Side-chain requirements of a minibinder designed against an LpdD-like protein

The target was an LpdD-like chaperone-like domain-containing protein from Oscillospiraceae. The site addressed by the binder was largely helical, bordered by strand and loop residues, and it presented aliphatic side chains among polar and charged ones.

The target sequence was: MKHFTHEQMFRGKPITAEITVTDCGVQVGLYGGDKPHIGAVGIAAPDGNITVTQFEGHKEGILCQHWCEELFKAVNCPVVVSAGIHYDNASKEEILQVVEISNVLLGIGIRKLQSI

The starting design, a minibinder of 83 residues, was: SIKEDFAGVSLEDKIEFAKSFEEYKNAGKTPLEIYLLLKSKFKERMKKQGLEKSFTSGLTAVIVLYEVGEISDKKDVLDAMIN

Predicted structure:
């Protein structure tokens, strides 16, 4: 079983991807900002069907969906992604930066998965 | 940026994307439903052009902005893809 973590700083706080790799699955925690939390969870089943649970008042569900899609393509195994990123008073441009950082962290995660 | 993610997408496809987004919104679809419907509609077109990855990144950003209230209609979506 392998573990790796990578992150990118934004507004003085990290956005972190914590990834656990098993023989038959990948588990991800995607957390960051002023108040890291769990706002949504995505699950890619063995057949590739993806479901997302988004908790009331949270908006990370789309990130969970996207991470599950790309990770399942990369590993063809079950995937679990939990996510919670919050920055106080985030502008439109800052929200876009958070999404871009999520995409960068996903790319790094996939490259690391492919190197093992 | 959304503009960079859609840079290789034709103006015609950008306009169709923005119109479809608004149609799904007006039909009462949730943000996740809109994401899946737009992805399904454009997936093969984008794949044939080698744009699937960048398109999915841009789509994700559009839906995130919609969910937080920064994008609301086809004008906002089209502006984000062009400007």
């Amino acid at each position: 079983m392998k573990h790796f973590t990578h992150e990118q700083m934004f507004r003085g706080k990290p956005i972190t991807a914590e990834i656990t790799v098993t023989d038959c699955g990948v588990q991800v925690g995607l957390y960051g900002g002023d108040k890291p939390h769990i706002g949504a969870v995505g699950i890619a089943a063995p057949d590739g069907n993806i479901t997302v649970t988004q908790f009331e008042g949270h908006k990370e569900g789309i990130l969970c969906q996207h991470w599950c899609e790309e990770l399942f393509k990369a590993v063809n195994c079950p995937v679990v992604v939990s996510a919670g990123i919050h920055y106080d008073n985030a502008s439109k441009e800052e929200i876009l930066q958070v999404v871009e950082i999520s995409n960068v962290l996903l790319g790094i995660g996939i490259r690391k998965l492919q190197s093992i | 940026s959304i503009k960079e993610d859609f840079a290789g997408v034709s103006l015609e496809d950008k306009i169709e994307f923005a119109k479809s987004f608004e149609e799904y919104k007006n039909a009462g679809k949730t943000p996740l439903e809109i994401y899946l419907l737009l992805k399904s509609k454009f997936k093969e077109r984008m794949k044939k052009q080698g744009l699937e990855k960048s398109f999915t990144s841009g789509l994700t950003a559009v839906i995130v902005l919609y969910e937080v209230g920064e994008i609301s209609d086809k004008k906002d979506v089209l502006d984000a893809m062009i400007n």

All structures described here were computed, and every statement about binding rests on a prediction for the interface rather than on a measurement.

In the starting model, helix 4 of the binder lay across target I62, H66, I95, L96 and V99 and also reached Q54, K59 and K92. Helix 3 met target I62, Q65 and E69, while binder I2, in helix 1, rested on target L96. Each mutant was made from the best design so far and compared with it.

After K19E, in helix 2, the binder was predicted to bind more tightly than the starting design. Neither the lysine nor the glutamate kept up any contact with the target, so the contacts did not explain the gain. Reversing a charge can alter long-range electrostatics or interactions within the binder itself, but either explanation would be conjecture here. The mutation was carried forward.

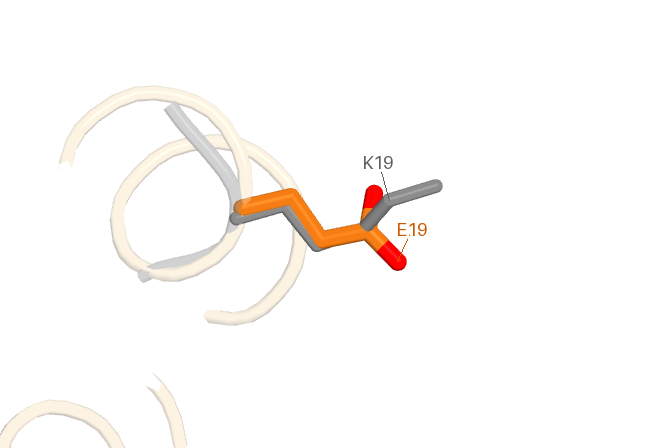
The K19E mutation, with the old side chain in gray and the new one in orange; target residues, blue in the close-ups, were too distant to be drawn here. Throughout, dashed lines are the polar contacts of just the one model drawn; a bond that most other predictions lack is treated as absent in the text.

Following A61L, in helix 4, the binder was expected to bind the target far less tightly. The alanine had only grazed target L96 and V99, whereas the leucine packed against both. At the same time, binder I2 lost its contact with target L96, and binder L65 lost its contact with target I95. The larger side chain probably crowded a space that suited a methyl group, making its own contacts at the expense of others. Alanine was retained.

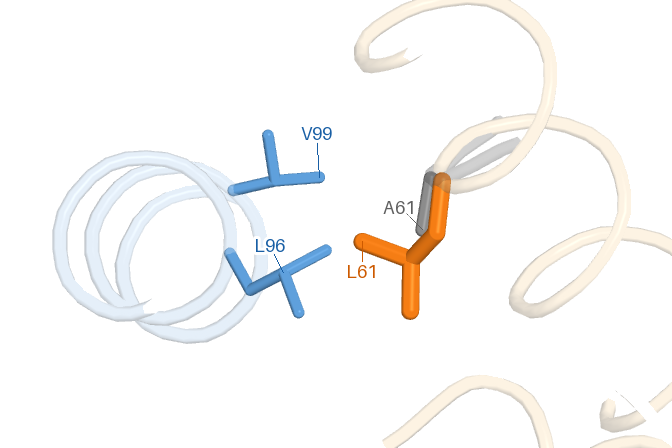
The A61L mutation beside target L96 and V99.

The predicted effect of E52D, also in helix 4, on affinity was negligible. Binder E52 had formed a salt bridge with target K73 in the starting model, but in the best design so far it only brushed that lysine. The aspartate, shorter by a methylene group, made no persistent contact at all. So marginal an interaction apparently contributed little, and the glutamate stayed.

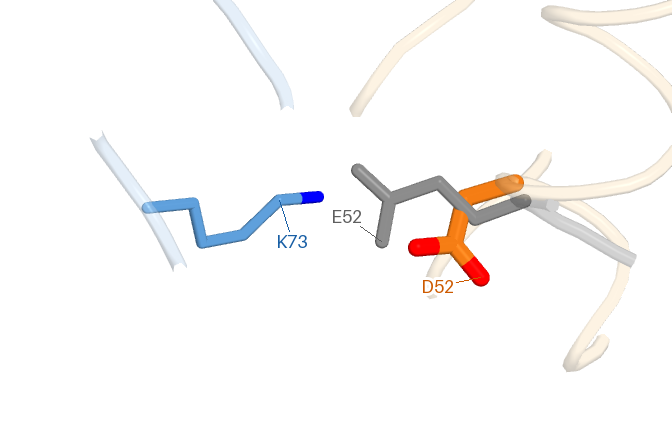
The E52D mutation with target K73.

L36Y, in helix 3, left the modelled hold of the binder on the target much looser than that of the best design so far. The leucine had made only glancing contact with target Q65 and E69, while the tyrosine lay against Q65 and formed a hydrogen bond to it. These added contacts did not account for the loss, although the large, rigid ring may have been difficult to accommodate there. The mutant was set aside.

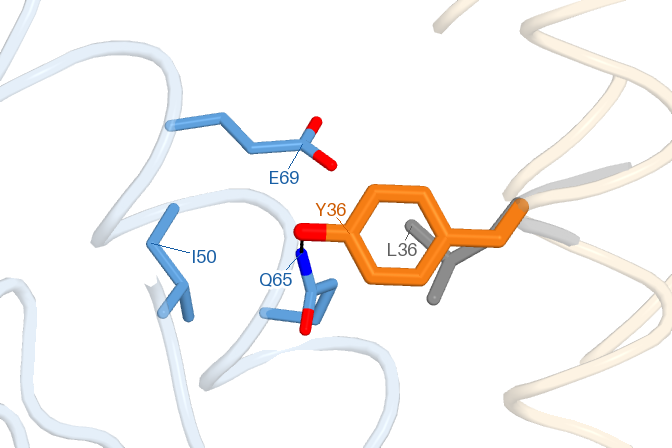
The L36Y mutation with target I50, Q65 and E69.

After S57T, in helix 4, the binder was predicted to bind much as before. The serine had been hydrogen-bonded to target N103, and the threonine only just reached that residue. Threonine keeps the hydroxyl but adds a methyl group that can restrict where it points. The unchanged outcome suggested that this hydrogen bond was not decisive, and serine was kept.

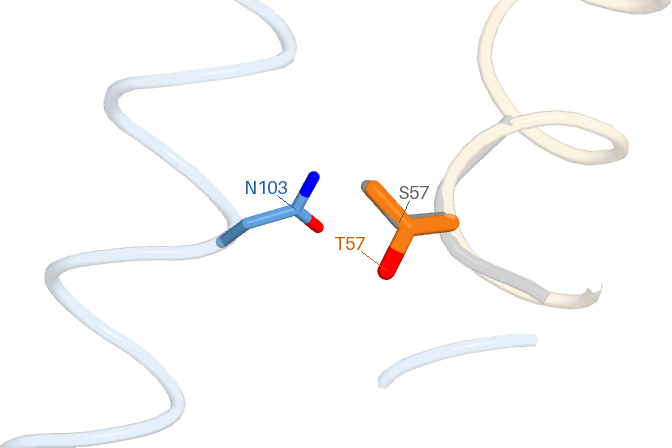
The S57T mutation next to target N103.

Following L65R, in helix 4, the binder was expected to bind far less tightly. The leucine had been seated against target K92, I95 and L96. With arginine, the binder could not be placed reliably on the target, so no new contacts could be described. The two aliphatic target residues and the hydrocarbon stem of the lysine offer a largely nonpolar surface, which was probably a poor setting for a long, charged side chain. Leucine remained.

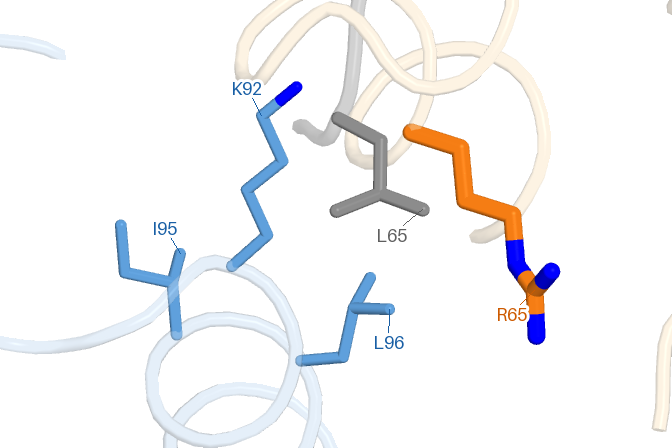
The L65R mutation with target K92, I95 and L96.

The computed effect of L32T, in helix 3, on affinity was detrimental. Leucine had packed against target I62 and Q65, and threonine retained only a faint contact with each. Being shorter and more polar, it presumably covered less of the nonpolar surface of I62. The mutation was not adopted.

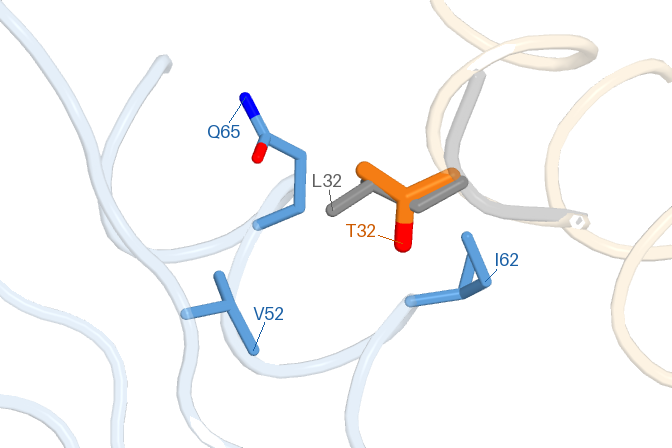
The L32T mutation near target V52, I62 and Q65.

L32F, at the same position, left the predicted hold on the target much looser. The phenylalanine kept the contact with target I62 and extended to V52 and G61, but no longer lay against Q65. Hydrophobicity alone was evidently insufficient. Taken with the threonine mutant, this suggested that the position depended on size and shape, with a flat aromatic ring fitting less well than the branched leucine, which was again retained.

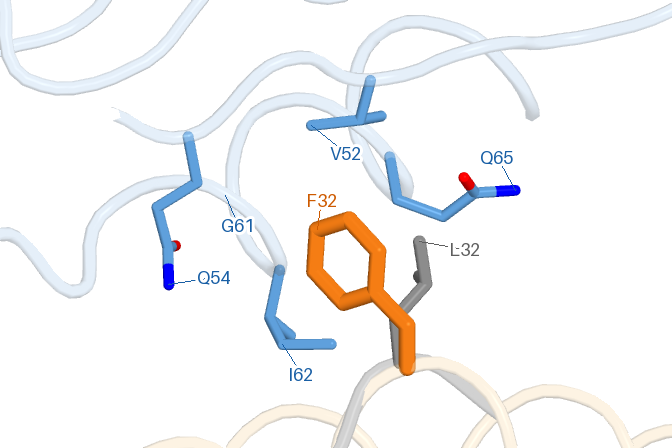
The L32F mutation among target V52, Q54, G61, I62 and Q65.

After I63M, in helix 4, the binder was predicted to bind more tightly. The isoleucine had packed against target I62, whereas the methionine touched it only lightly, and binder T60 also lost its close contact with that residue. The contacts therefore offered no explanation for the improvement. Methionine is more flexible than the β-branched isoleucine and generally better suited to a helix, which may have eased the local fit. I63M joined K19E in the best design so far.

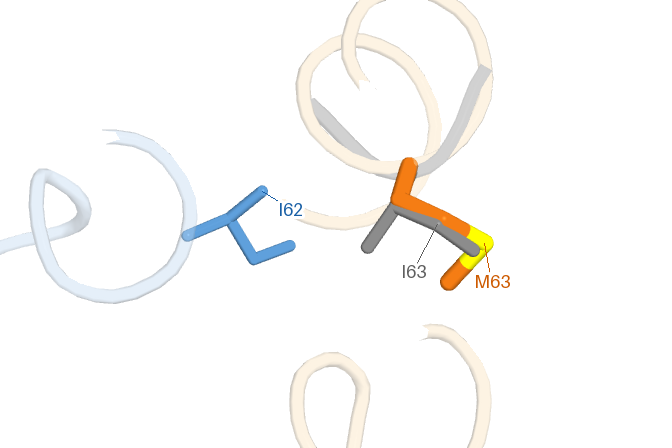
The I63M mutation beside target I62.

Following E67Y, in helix 4, the binder was expected to bind the target much less tightly. The glutamate had formed a hydrogen bond with target Q54 and rested against K59. The tyrosine preserved both interactions, added packing against Q54 and made a hydrogen bond to the backbone of target H58. As with L36Y, a richer set of contacts accompanied a poorer prediction. Removing a negative charge near K59, or introducing a bulky ring beside the loop, may have outweighed the additions. Glutamate was kept.

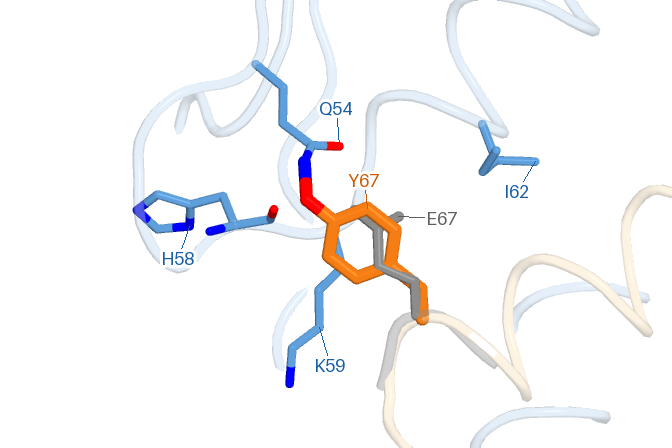
The E67Y mutation with target Q54, H58, K59 and I62.

No appreciable effect on affinity was predicted for K39F, in helix 3. The lysine had both lain against target E69 and formed a salt bridge with it, and the phenylalanine preserved only the packing. Elsewhere, binder E52 gained a salt bridge to target K73, while binder V68 lost its contact with target K59. These changes may have offset one another, or the original ion pair may have been worth little, as is common where water competes for charged groups. The lysine stayed in place.

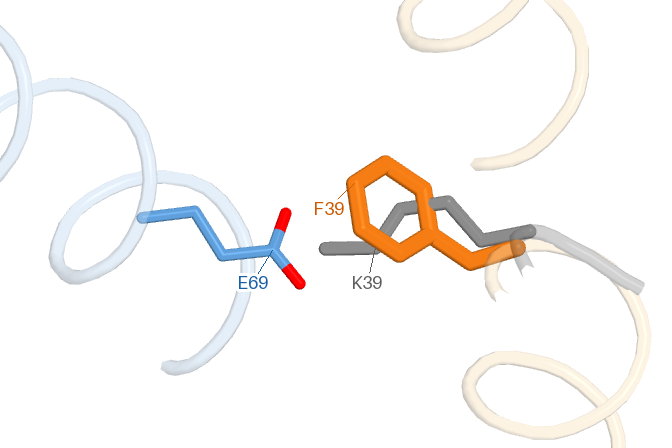
The K39F mutation next to target E69.

T60N, in helix 4, left the modelled hold on the target looser than that of the best design so far. The threonine had been in light contact with target I62, L63, H66 and V99, and the asparagine similarly skimmed I62, H66, V99 and N103. Beyond the mutated position, binder Y35 lost both its hydrogen bond and its packing with target E69, and binder S57 lost its hydrogen bond to target N103. A polar amide was probably ill suited to these mostly nonpolar surroundings, and the mutant was discarded.

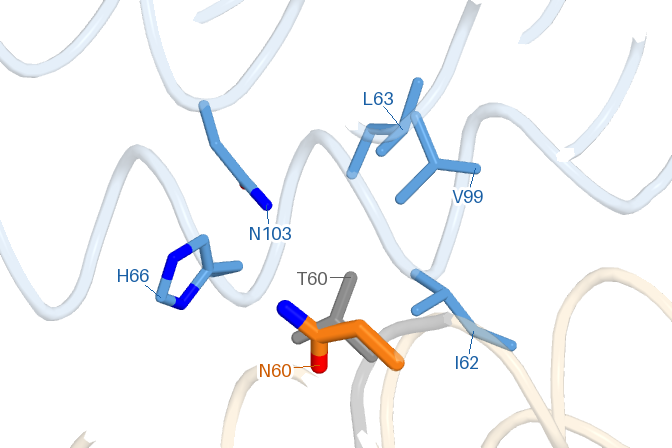
The T60N mutation among target I62, L63, H66, V99 and N103.

After T60V, at the same position, the binder was predicted to bind more tightly. Where the threonine had made only light contacts, the valine packed against target H66. Valine has nearly the same shape as threonine, with a methyl group in place of the hydroxyl, so the comparison pointed to polarity rather than size. A preference for a nonpolar side chain would also explain why asparagine had fared worse than threonine. T60V was carried forward with K19E and I63M.

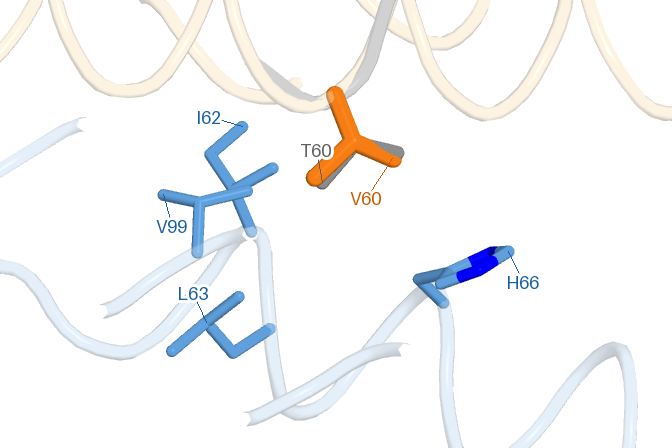
The T60V mutation among target I62, L63, H66 and V99.

Following Y35N, in helix 3, the binder was expected to bind about as tightly as the best design so far. The tyrosine had stretched across target I62, Q65 and E69, with a hydrogen bond to E69. The asparagine kept the I62 contact and bonded to Q65 instead. Binder L32 gained packing against target G61, binder V64 reached target L63, and binder E67 formed a hydrogen bond to the G61 backbone, while binder K39 ceased to pack against E69. This rearrangement may have compensated for the missing ring, but it brought no net advantage, and tyrosine was retained.

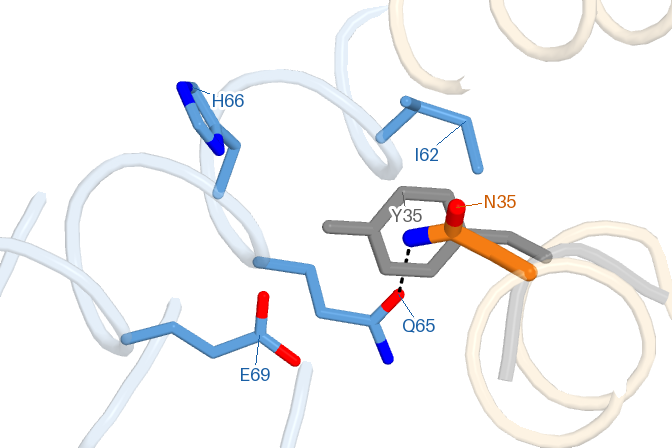
The Y35N mutation with target I62, Q65, H66 and E69.

The predicted effect of L32P, in helix 3, on affinity was unfavorable. By this stage the leucine lay against target V52 and Q65, and the proline kept V52 but exchanged Q65 for G61. New contacts also appeared between binder P31 and target I62, binder V64 and target L63, and binder E67 and target E60. Proline has a short reach and constrains the backbone, either of which may have mattered. Like threonine and phenylalanine, it failed to reproduce the packing of leucine against Q65, and it was not kept.

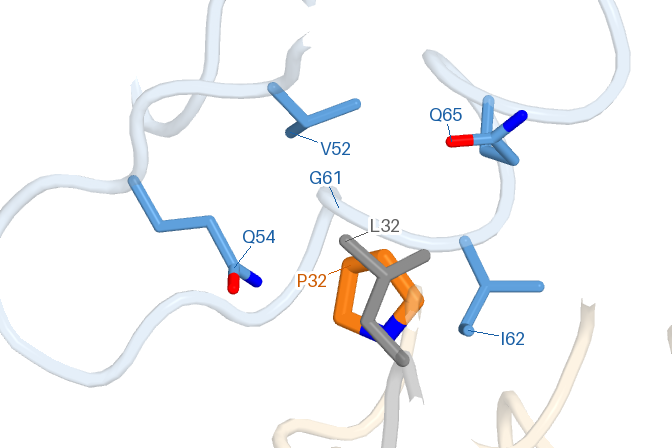
The L32P mutation near target V52, Q54, G61, I62 and Q65.

F6M, in helix 1, left the computed hold on the target essentially as it was. Neither side chain made a lasting contact with the target. The outcome was consistent with an exchange of one hydrophobic residue for another outside the interface, and the phenylalanine remained.

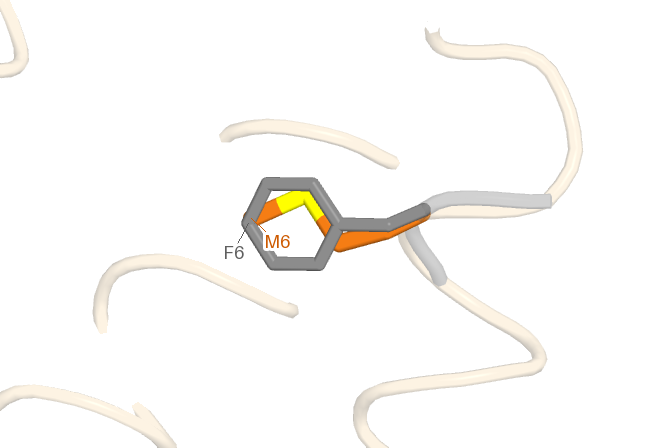
The F6M mutation, with no target residue near enough to be drawn.

After L65F, in helix 4, the binder was predicted to bind far more loosely. The phenylalanine met the same target residues as the leucine, namely K92, I95 and L96, but binder I2 lost its contact with L96, as it had with A61L. The ring may have been too bulky to share this surface with I2. Since arginine had also fared badly, the position appeared to need a nonpolar side chain of about the size and shape of leucine, which was retained.

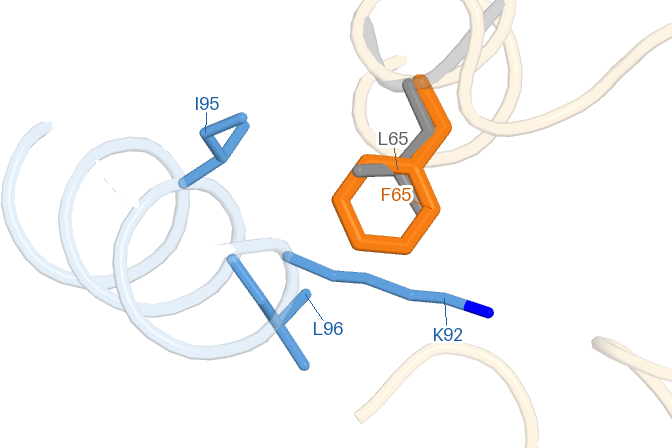
The L65F mutation beside target K92, I95 and L96.

Following K39N, in helix 3, the binder was expected to bind about as tightly as the best design so far. The asparagine gave up both the salt bridge and the close packing that the lysine had made with target E69, and scarcely reached that residue. Together with K39F, this suggested that the ion pair added little to predicted affinity. The mutation was not carried forward.

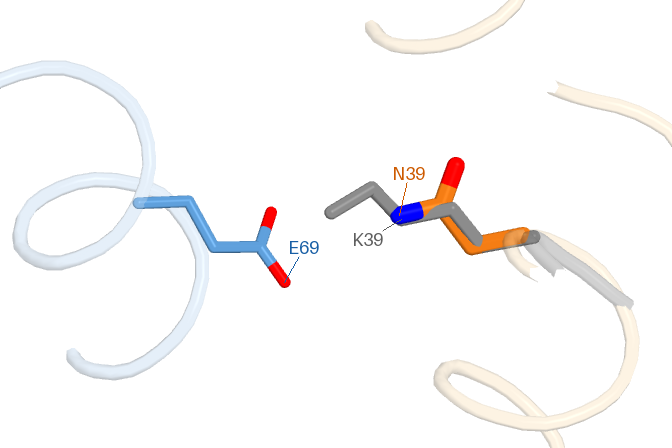
The K39N mutation with target E69.

The best design overall was the T60V mutant, which also carried K19E and I63M. It was predicted to bind far more tightly than the starting design, and its interface was modelled with confidence. In that model binder V60 lay against target H66, and binder M63, only lightly engaged when first introduced, packed against target I62.

Its sequence was: SIKEDFAGVSLEDKIEFAESFEEYKNAGKTPLEIYLLLKSKFKERMKKQGLEKSFTSGLVAVMVLYEVGEISDKKDVLDAMIN

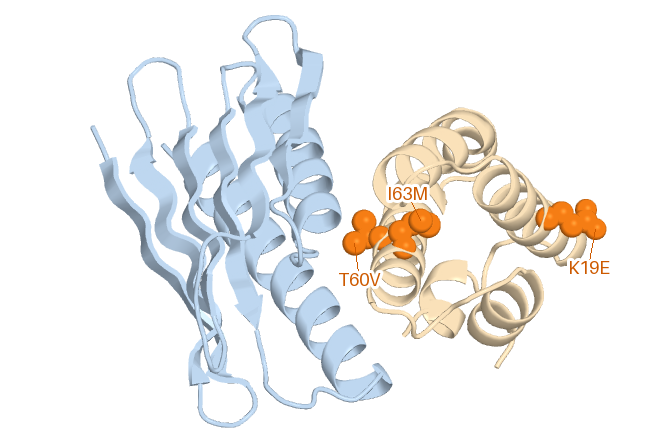
The whole final complex, with the target in pale blue, the binder in pale orange and the side chains changed by K19E, I63M and T60V as orange spheres.

Taken together, the predictions favored a binder that covered the nonpolar parts of this site with closely fitting aliphatic side chains. On helix 4, this meant leucine at position 65 against target K92, I95 and L96, a small residue at 61 facing target L96 and V99, and valine rather than a polar residue at 60 beside target H66. Methionine was preferred to isoleucine at 63, and glutamate to tyrosine at 67, next to target Q54 and K59. On helix 3, leucine at 32, against target V52 and Q65, outperformed every replacement tried. Binder I2, V64, V68 and E70 also contacted the target in both the starting and final models, although their importance was not tested directly. Away from the interface, glutamate was favored over lysine at 19, for reasons the contacts did not reveal.

The predictions were more tolerant at binder positions 35, 39, 52 and 57, where polar contacts could be lost or exchanged with little consequence. They disfavored aromatic rings at 32, 36, 65 and 67, added bulk at 61, arginine at 65, an amide at 60, and threonine or proline at 32. Several of these mutations created new contacts and still lowered the predicted affinity, so the models favored matching the size and polarity of each side chain to its site over simply adding contacts.